# Substitutions in a nanobody against thioredoxin

Target, thioredoxin from Bacillota: MVNQLTRENFEKVIKENSIVVVEFYSATCKHCKKLEAGIAELSEEAGNEVYFGKVLVSDELALADEYEITSVPTLLYFKDGEIREKSIGFTHKLIIAENIKKL

Starting nanobody, numbered sequentially along the chain: EVQLVESGGGLVQPGGSLTLSCAASGSLSADDVMAWYRQAPGKKRELVAGITSGLKPNYADSVKGRFTISRDNAKNSVYLQMNSLRAEDTAVYYCAVIDQDVFRILHWGQGTLVTVSS

Predicted starting complex, target first:
Amino acid sequence: MVNQLTRENFEKVIKENSIVVVEFYSATCKHCKKLEAGIAELSEEAGNEVYFGKVLVSDELALADEYEITSVPTLLYFKDGEIREKSIGFTHKLIIAENIKKL
Amino acid sequence: EVQLVESGGGLVQPGGSLTLSCAASGSLSADDVMAWYRQAPGKKRELVAGITSGLKPNYADSVKGRFTISRDNAKNSVYLQMNSLRAEDTAVYYCAVIDQDVFRILHWGQGTLVTVSS
């Protein structure tokens, strides 16, 4: 399950979950839609071990600016509240899975 | 080519108000986001507020409740109402246009200086 994140819940989610993967996306981004299909599959496979979230950049410009997001899609990989990895652009689900294993 | 022209900056006392305006010359995409950024001396440029063509605003936490962004799509213009100004709001304020599809800044204005000083 991929959850919508906003400024209101972002920090709580990052702090309360061991592994968090966050997609920054836009509503009209075609590469984001392809990426989200792969993330949805991973989220069902990972169960509760990985929290998957997404941030709509047009609604959360300040949040995107804080994390230095300069293009979409971008994935941020958090471990224990800290960014450990970043993927820029479309990323195949198998690569996302590898990045998660390396956290 | 799109050009952005800011106006409305100036010197104001703490607690005062200013309205910034930015007009775009040329055609904007219906999907573009218009935004205000600011840069204080010696600091990184930071987002202040943004607004979609659907008129949905977004604010930095530091200005929320004090600043109001608005947009006139017919005039390709964006406005920033700045109330309850503080010394830390002193900065050059920049208008920007953001391509929502790839989330990239397409255009910057020249900037307008806001100084908050007693």
């Amino acid at each position: 399950m991929v959850n919508q994140l906003t400024r209101e819940n972002f920090e709580k989610v990052i702090k309360e979950n061991s592994i968090v993967v966050v997609e920054f996306y836009s509503a009209t981004c075609k590469h984001c839609k392809k990426l989200e299909a792969g993330i949805a599959e991973l989220s069902e496979e990972a169960g509760n071990e990985v929290y998957f979230g997404k941030v709509l950049v047009s609604d959360e410009l300040a949040l995107a600016d804080e994390y230095e997001i300069t293009s979409v899609p971008t994935l941020l990989y958090f471990k224990d509240g800290e960014i450990r990895e970043k993927s820029i652009g479309f990323t195949h689900k198998l690569i996302i899975a590898e990045n998660i294993k390396k956290l | 080519e799109v050009q952005l022209v800011e106006s409305g900056g100036g010197l104001v006392q703490p607690g005062g108000s200013l309205t910034l305006s930015c007009a775009a010359s040329g055609s904007l995409s219906a999907d573009d986001v218009m935004a205000w950024y600011r840069q204080a001396p010696g600091k990184k440029r930071e987002l202040v507020a943004g607004i979609t063509s659907g008129l949905k605003p977004n604010y930095a936490d530091s200005v929320k409740g004090r600043f109001t962004i608005s947009r006139d799509n017919a005039k390709n213009s964006v406005y920033l109402q700045m109330n309850s100004l503080r010394a830390e709001d002193t900065a050059v304020y920049y208008c920007a246009v953001i391509d929502q599809d790839v989330f990239r800044i397409l255009h910057w204005g020249q900037g307008t200086l806001v100084t908050v000083s007693s």

All structures and outcomes here were computed rather than measured.

## Round 1: Asp31Gly, Asn58Pro and Phe103Met

In the starting nanobody, the first reference, Asp31 had no stable target contact. Asn58 in CDR2 hydrogen-bonded to the target backbone at Asp59, Leu61 and Ala62, while Phe103 in CDR3 lay against target Val57, Leu61, Ala64, Ile69 and Val72. The predicted outcome of the three substitutions was a large loss of binding. No reliable binding geometry emerged, and no single substitution could be blamed.

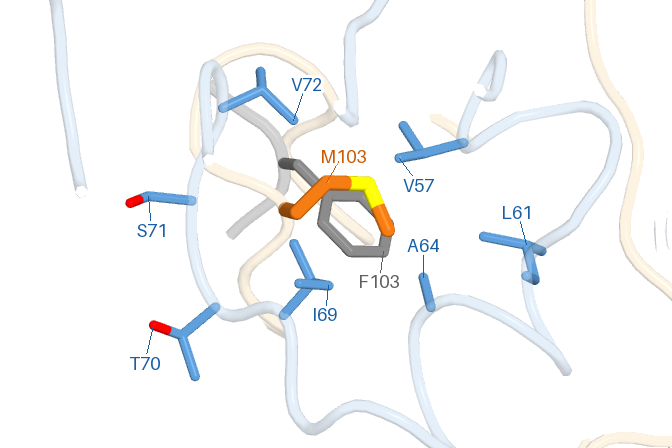
Phe103Met beside target Val57, Leu61, Ile69 and Val72, with the old side chain gray, the new one orange and target residues blue. Throughout, dashed lines are the polar contacts of just the one model drawn; the text follows the consensus of the predictions, so the two can differ.

## Round 2: Asp31Asn, Lys56Met and Asn58Tyr

Asp31 and Asn58 changed again, now with Lys56, which formed a salt bridge to target Asp59. Predicted binding placed the variant far below the reference. It could not be positioned with confidence, perhaps because both the salt bridge and the asparagine's hydrogen bonds had been given up.

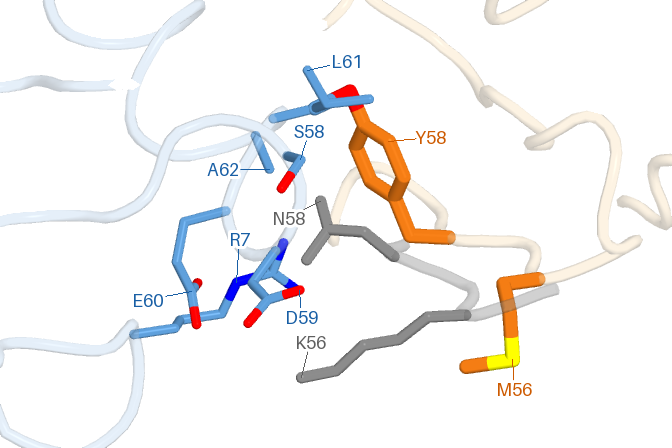
Asn58Tyr and Lys56Met near target Arg7 and Ser58 through Ala62.

## Round 3: Asn58Tyr

Besides its hydrogen bonds, Asn58 rested against target Asp59, Glu60 and Leu61. Introduced alone, Asn58Tyr was predicted to impair binding severely. The complex was again uncertain, so this substitution was damaging even without its round 2 companions.

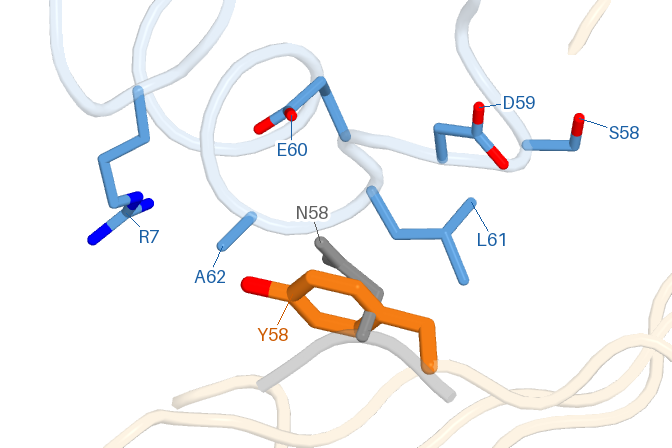
Asn58Tyr near target Asp59, Leu61 and Ala62.

## Round 4: Asn58Leu

Leucine replaced the backbone-binding amide of Asn58 with a hydrocarbon of similar size. It appeared to impair modelled binding greatly. No dependable contacts could be read, but the result suggested that polar chemistry mattered here, beyond bulk.

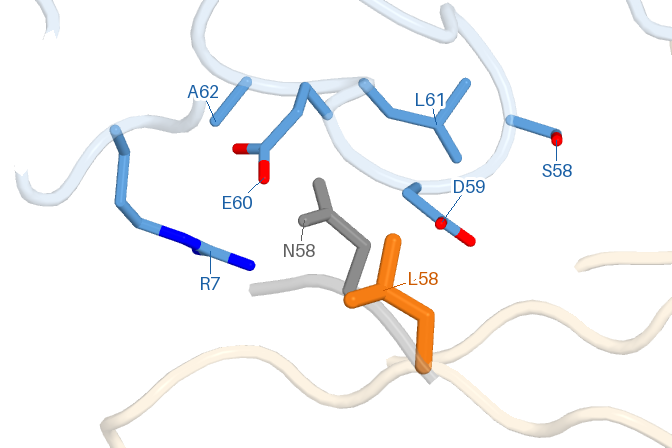
Asn58Leu alongside target Ser58 through Ala62.

## Round 5: Thr52His, Gln100Asn and Phe103Leu

Thr52 grazed target Ser58, Gln100 hydrogen-bonded to target Ser26 and Ser58, and Phe103 covered the hydrophobic patch around target Ile69. This variant was expected to bind far more loosely than the reference. Its placement was unresolved. Losing the aromatic ring, as in round 1, was a plausible cause, though never isolated.

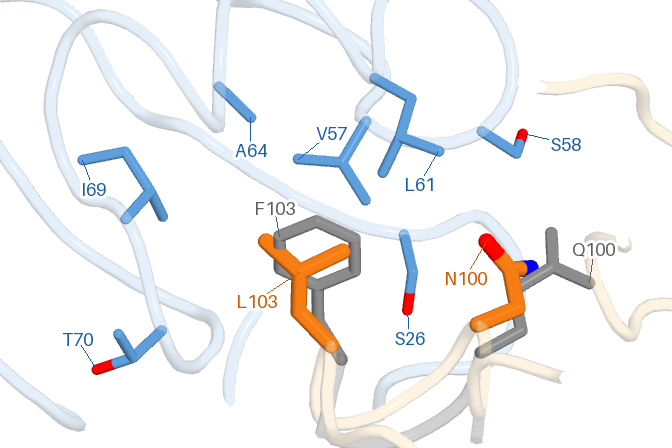
Phe103Leu and Gln100Asn with target Ser26, Ser58, Leu61 and Ile69.

## Round 6: Asn58Met

Flexible methionine took the place of Asn58 against the target backbone. Computed binding was badly impaired. The model settled on no trustworthy arrangement, and flexibility was presumably no replacement for the amide's hydrogen bonds.

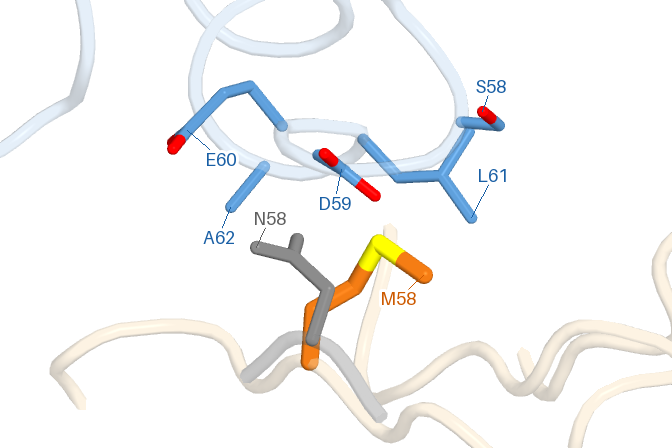
Asn58Met beside target Asp59, Glu60, Leu61 and Ala62.

## Round 7: Asp101Asn

Asp101 in CDR3 hydrogen-bonded to target Thr28 and, through its own backbone, to target Ser26. The outcome of Asp101Asn was no real change in predicted binding, and it was not kept. Asparagine made both bonds, suggesting that they did not require a negative charge.

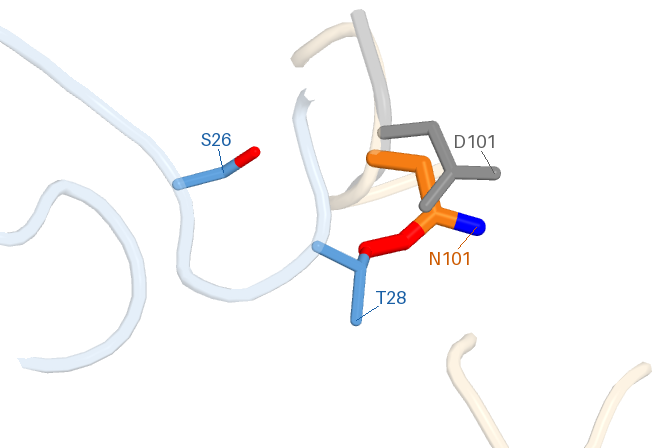
Asp101Asn with target Ser26 and Thr28.

## Round 8: Asn58Arg

Arginine replaced Asn58, which sat against the target's acidic Asp59 and Glu60. The prediction placed Asn58Arg below the reference. No convincing complex was obtained, so any charge attraction apparently failed to make up for the short amide.

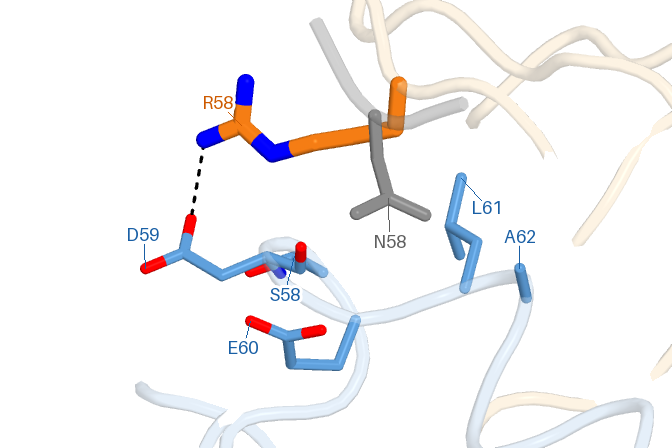
Asn58Arg near target Asp59, Glu60 and Leu61.

## Round 9: Val102Ser

Val102 in CDR3 shared a backbone-to-backbone hydrogen bond with target Val72. When introduced, Val102Ser greatly improved predicted binding, and this variant became the reference.

Ser102 kept that bond, and the contact changes lay elsewhere. Binder Val33 now met target Leu61, Asp101 hydrogen-bonded to the backbone of target Cys29, and Arg104 leaned on target Ser71, while Lys56 stopped packing against target Asp59. Exchanging a branched side chain for a small polar one may have let CDR3 settle more favorably.

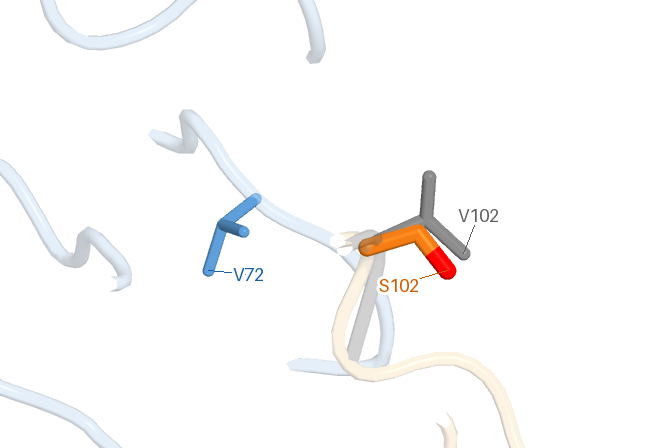
Val102Ser opposite target Val72.

## Round 10: Tyr59Thr

Binder Tyr59 only brushed target Ala62. Tyr59Thr appeared to have no real effect on computed binding and was not carried forward. Threonine made the same marginal contact, so the ring probably contributed little to the interface.

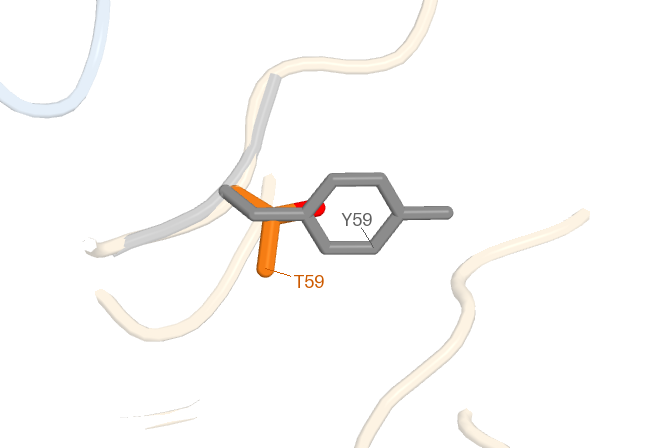
Tyr59Thr, with no target residue near enough to draw.

## Round 11: Ile51Met, Tyr59Thr and Arg104His

Ile51 and Tyr59 made glancing contact with target Leu61 and Ala62, respectively, and Arg104 rested on target Ser71. The combination was predicted to bind more loosely than the reference. All three contacts persisted, leaving the loss unexplained. Since Tyr59Thr alone was neutral, suspicion fell on the other two substitutions.

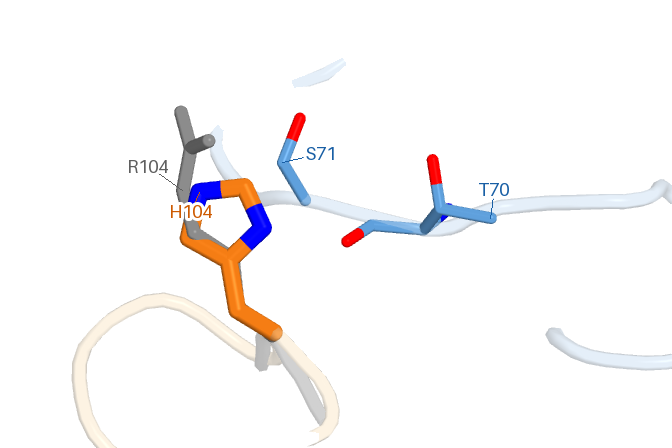
Arg104His beside target Thr70 and Ser71.

## Round 12: Asn58Ile

In the Ser102 reference, Asn58 still held the target backbone at Asp59, Leu61 and Ala62. Modelled binding under Asn58Ile was severely impaired. Isoleucine lay against target Asp59 and Leu61 without those hydrogen bonds, and binder Val33 lost its contact with target Leu61. Packing alone seemed a poor exchange for satisfying the backbone's polar groups.

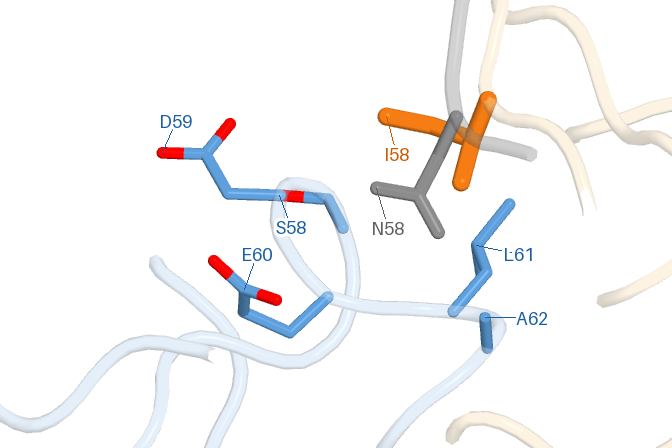
Asn58Ile alongside target Asp59, Leu61 and Ala62.

## Round 13: Val33Ile

Val33 in CDR1 sat against target Leu61. The outcome of Val33Ile was a gain in predicted binding, and it joined Ser102 in the reference. Isoleucine kept that contact and also reached target Ser58, probably because its extra carbon filled space that valine left open.

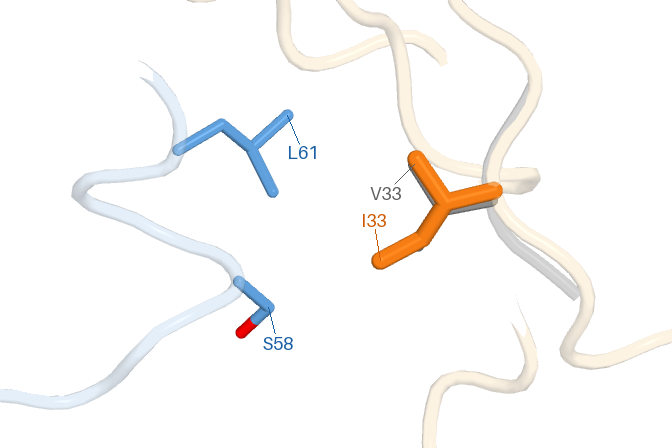
Val33Ile with target Ser58 and Leu61.

## Round 14: Ile51Leu, Asp101Gln and Arg104His

Ile51 skimmed target Leu61, Asp101 hydrogen-bonded to target Ser26, Thr28 and Cys29, and Arg104 contacted target Ser71. Computed binding put the variant below the reference.

Leu51 remained peripheral, and Gln101 kept only its backbone bond to target Ser26. His104 stayed on target Ser71 and added a hydrogen bond to the backbone of target Thr70, a residue that binder Phe103 now touched too. The bonds lost by the longer glutamine may have outweighed these additions, although His104 had also featured in the round 11 loss.

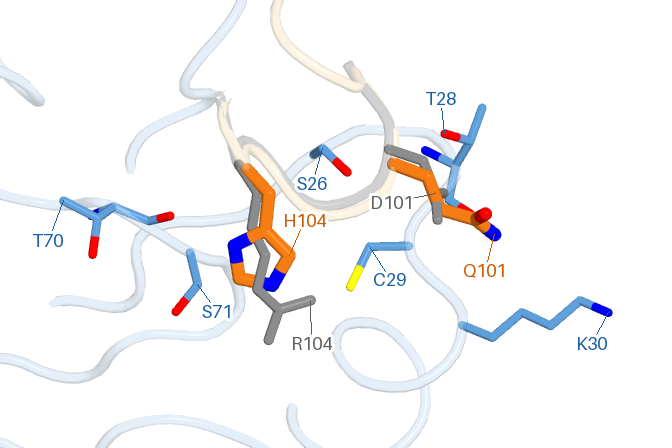
Asp101Gln and Arg104His with target Ser26, Thr28, Cys29, Thr70 and Ser71.

## Round 15: Ser29Pro

Ser29 in CDR1 had no persistent contact with the target. Introduced alone, Ser29Pro left predicted binding about the same, and the reference stood. Proline made no lasting contact either, and the loop apparently tolerated its rigidity.

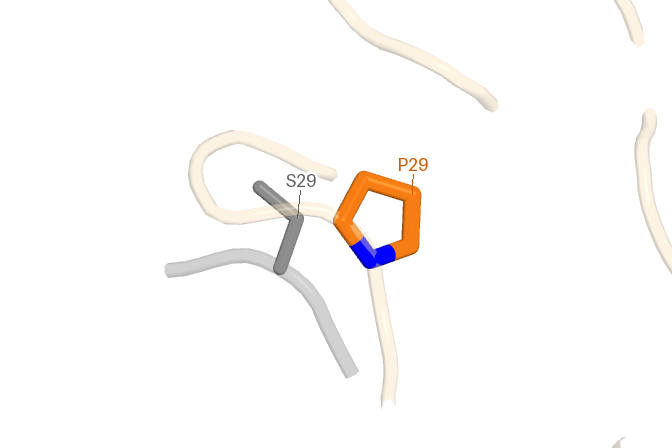
Ser29Pro, with no target residue within drawing range.

## Round 16: Asn58Val

Valine replaced Asn58, still hydrogen-bonded to the target backbone in the Ile33 reference. The substitution appeared to impair modelled binding. Like isoleucine, valine touched target Asp59 and Leu61 but made none of those bonds, again pointing to a need for the amide.

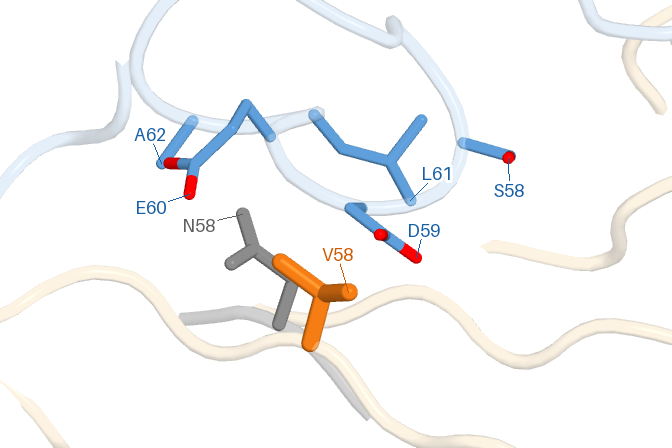
Asn58Val near target Asp59, Leu61 and Ala62.

## Round 17: Ser29Pro, Asp31Leu and Gln100Glu

Ser29 and Asp31 lacked stable target contacts, and Gln100 by now only grazed target Ser26. With all three substitutions, the nanobody was predicted to bind more tightly and became the reference.

Pro29 still made no regular contact, Leu31 brushed target Thr28, and Glu100 packed against target Ser58. Binder Asp101 also gained packing against target Thr28. Because Ser29Pro alone was neutral, Leu31 or Glu100 probably contributed, but their effects were not separated.

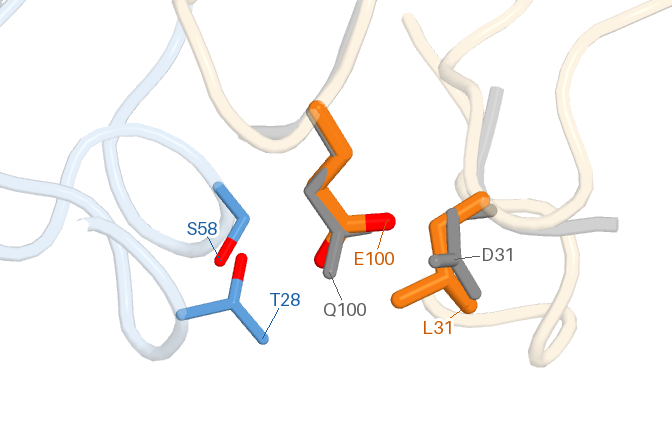
Gln100Glu and Asp31Leu with target Thr28 and Ser58.

## The final design

The round 17 variant was the best overall, with predicted binding far above that of the start. It carried Ser29Pro, Asp31Leu, Val33Ile, Gln100Glu and Val102Ser.

Final sequence: EVQLVESGGGLVQPGGSLTLSCAASGSLPALDIMAWYRQAPGKKRELVAGITSGLKPNYADSVKGRFTISRDNAKNSVYLQMNSLRAEDTAVYYCAVIDEDSFRILHWGQGTLVTVSS

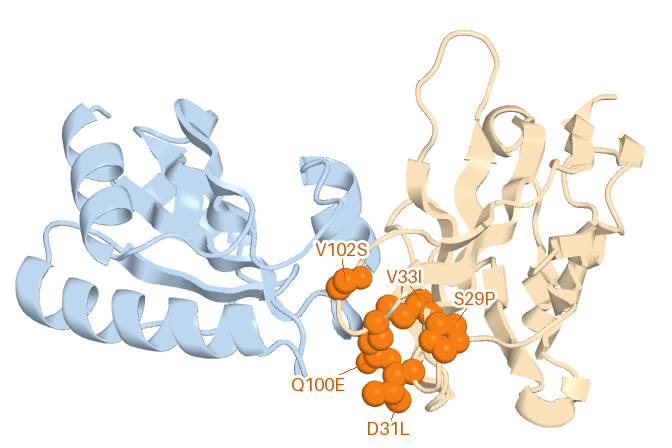
The whole final complex, with the target pale blue, the binder pale orange and side chains that differ from the start as orange spheres.

## What this thioredoxin wanted from a binder

The predictions most clearly favored asparagine at binder position 58, where a compact amide could hydrogen-bond to the target backbone at Asp59, Leu61 and Ala62. Aliphatic residues, methionine, tyrosine and arginine all fared worse. Nearby, isoleucine was preferred to valine at binder position 33, spanning target Ser58 and Leu61.

In CDR3, the models strongly favored serine over valine at 102, whose backbone paired with target Val72. Position 101 suited a short polar residue facing target Ser26, Thr28 and Cys29: asparagine matched aspartate in the starting design, whereas glutamine later lost hydrogen bonds. Phe103 covered the target's hydrophobic patch, flanked by Glu100 on target Ser58 and Arg104 on target Ser71. The predictions argued against lengthening residue 101 or replacing Phe103 or Arg104, though only through combined substitutions.

Binder Leu47 lay against target Leu61, Ala62 and Asp65, and binder Lys44, Lys56 and Asp61 formed salt bridges with target Glu68, Asp59 and Arg7, respectively, but none was tested alone. Peripheral binder positions 29 and 59 accepted proline and threonine with little predicted effect.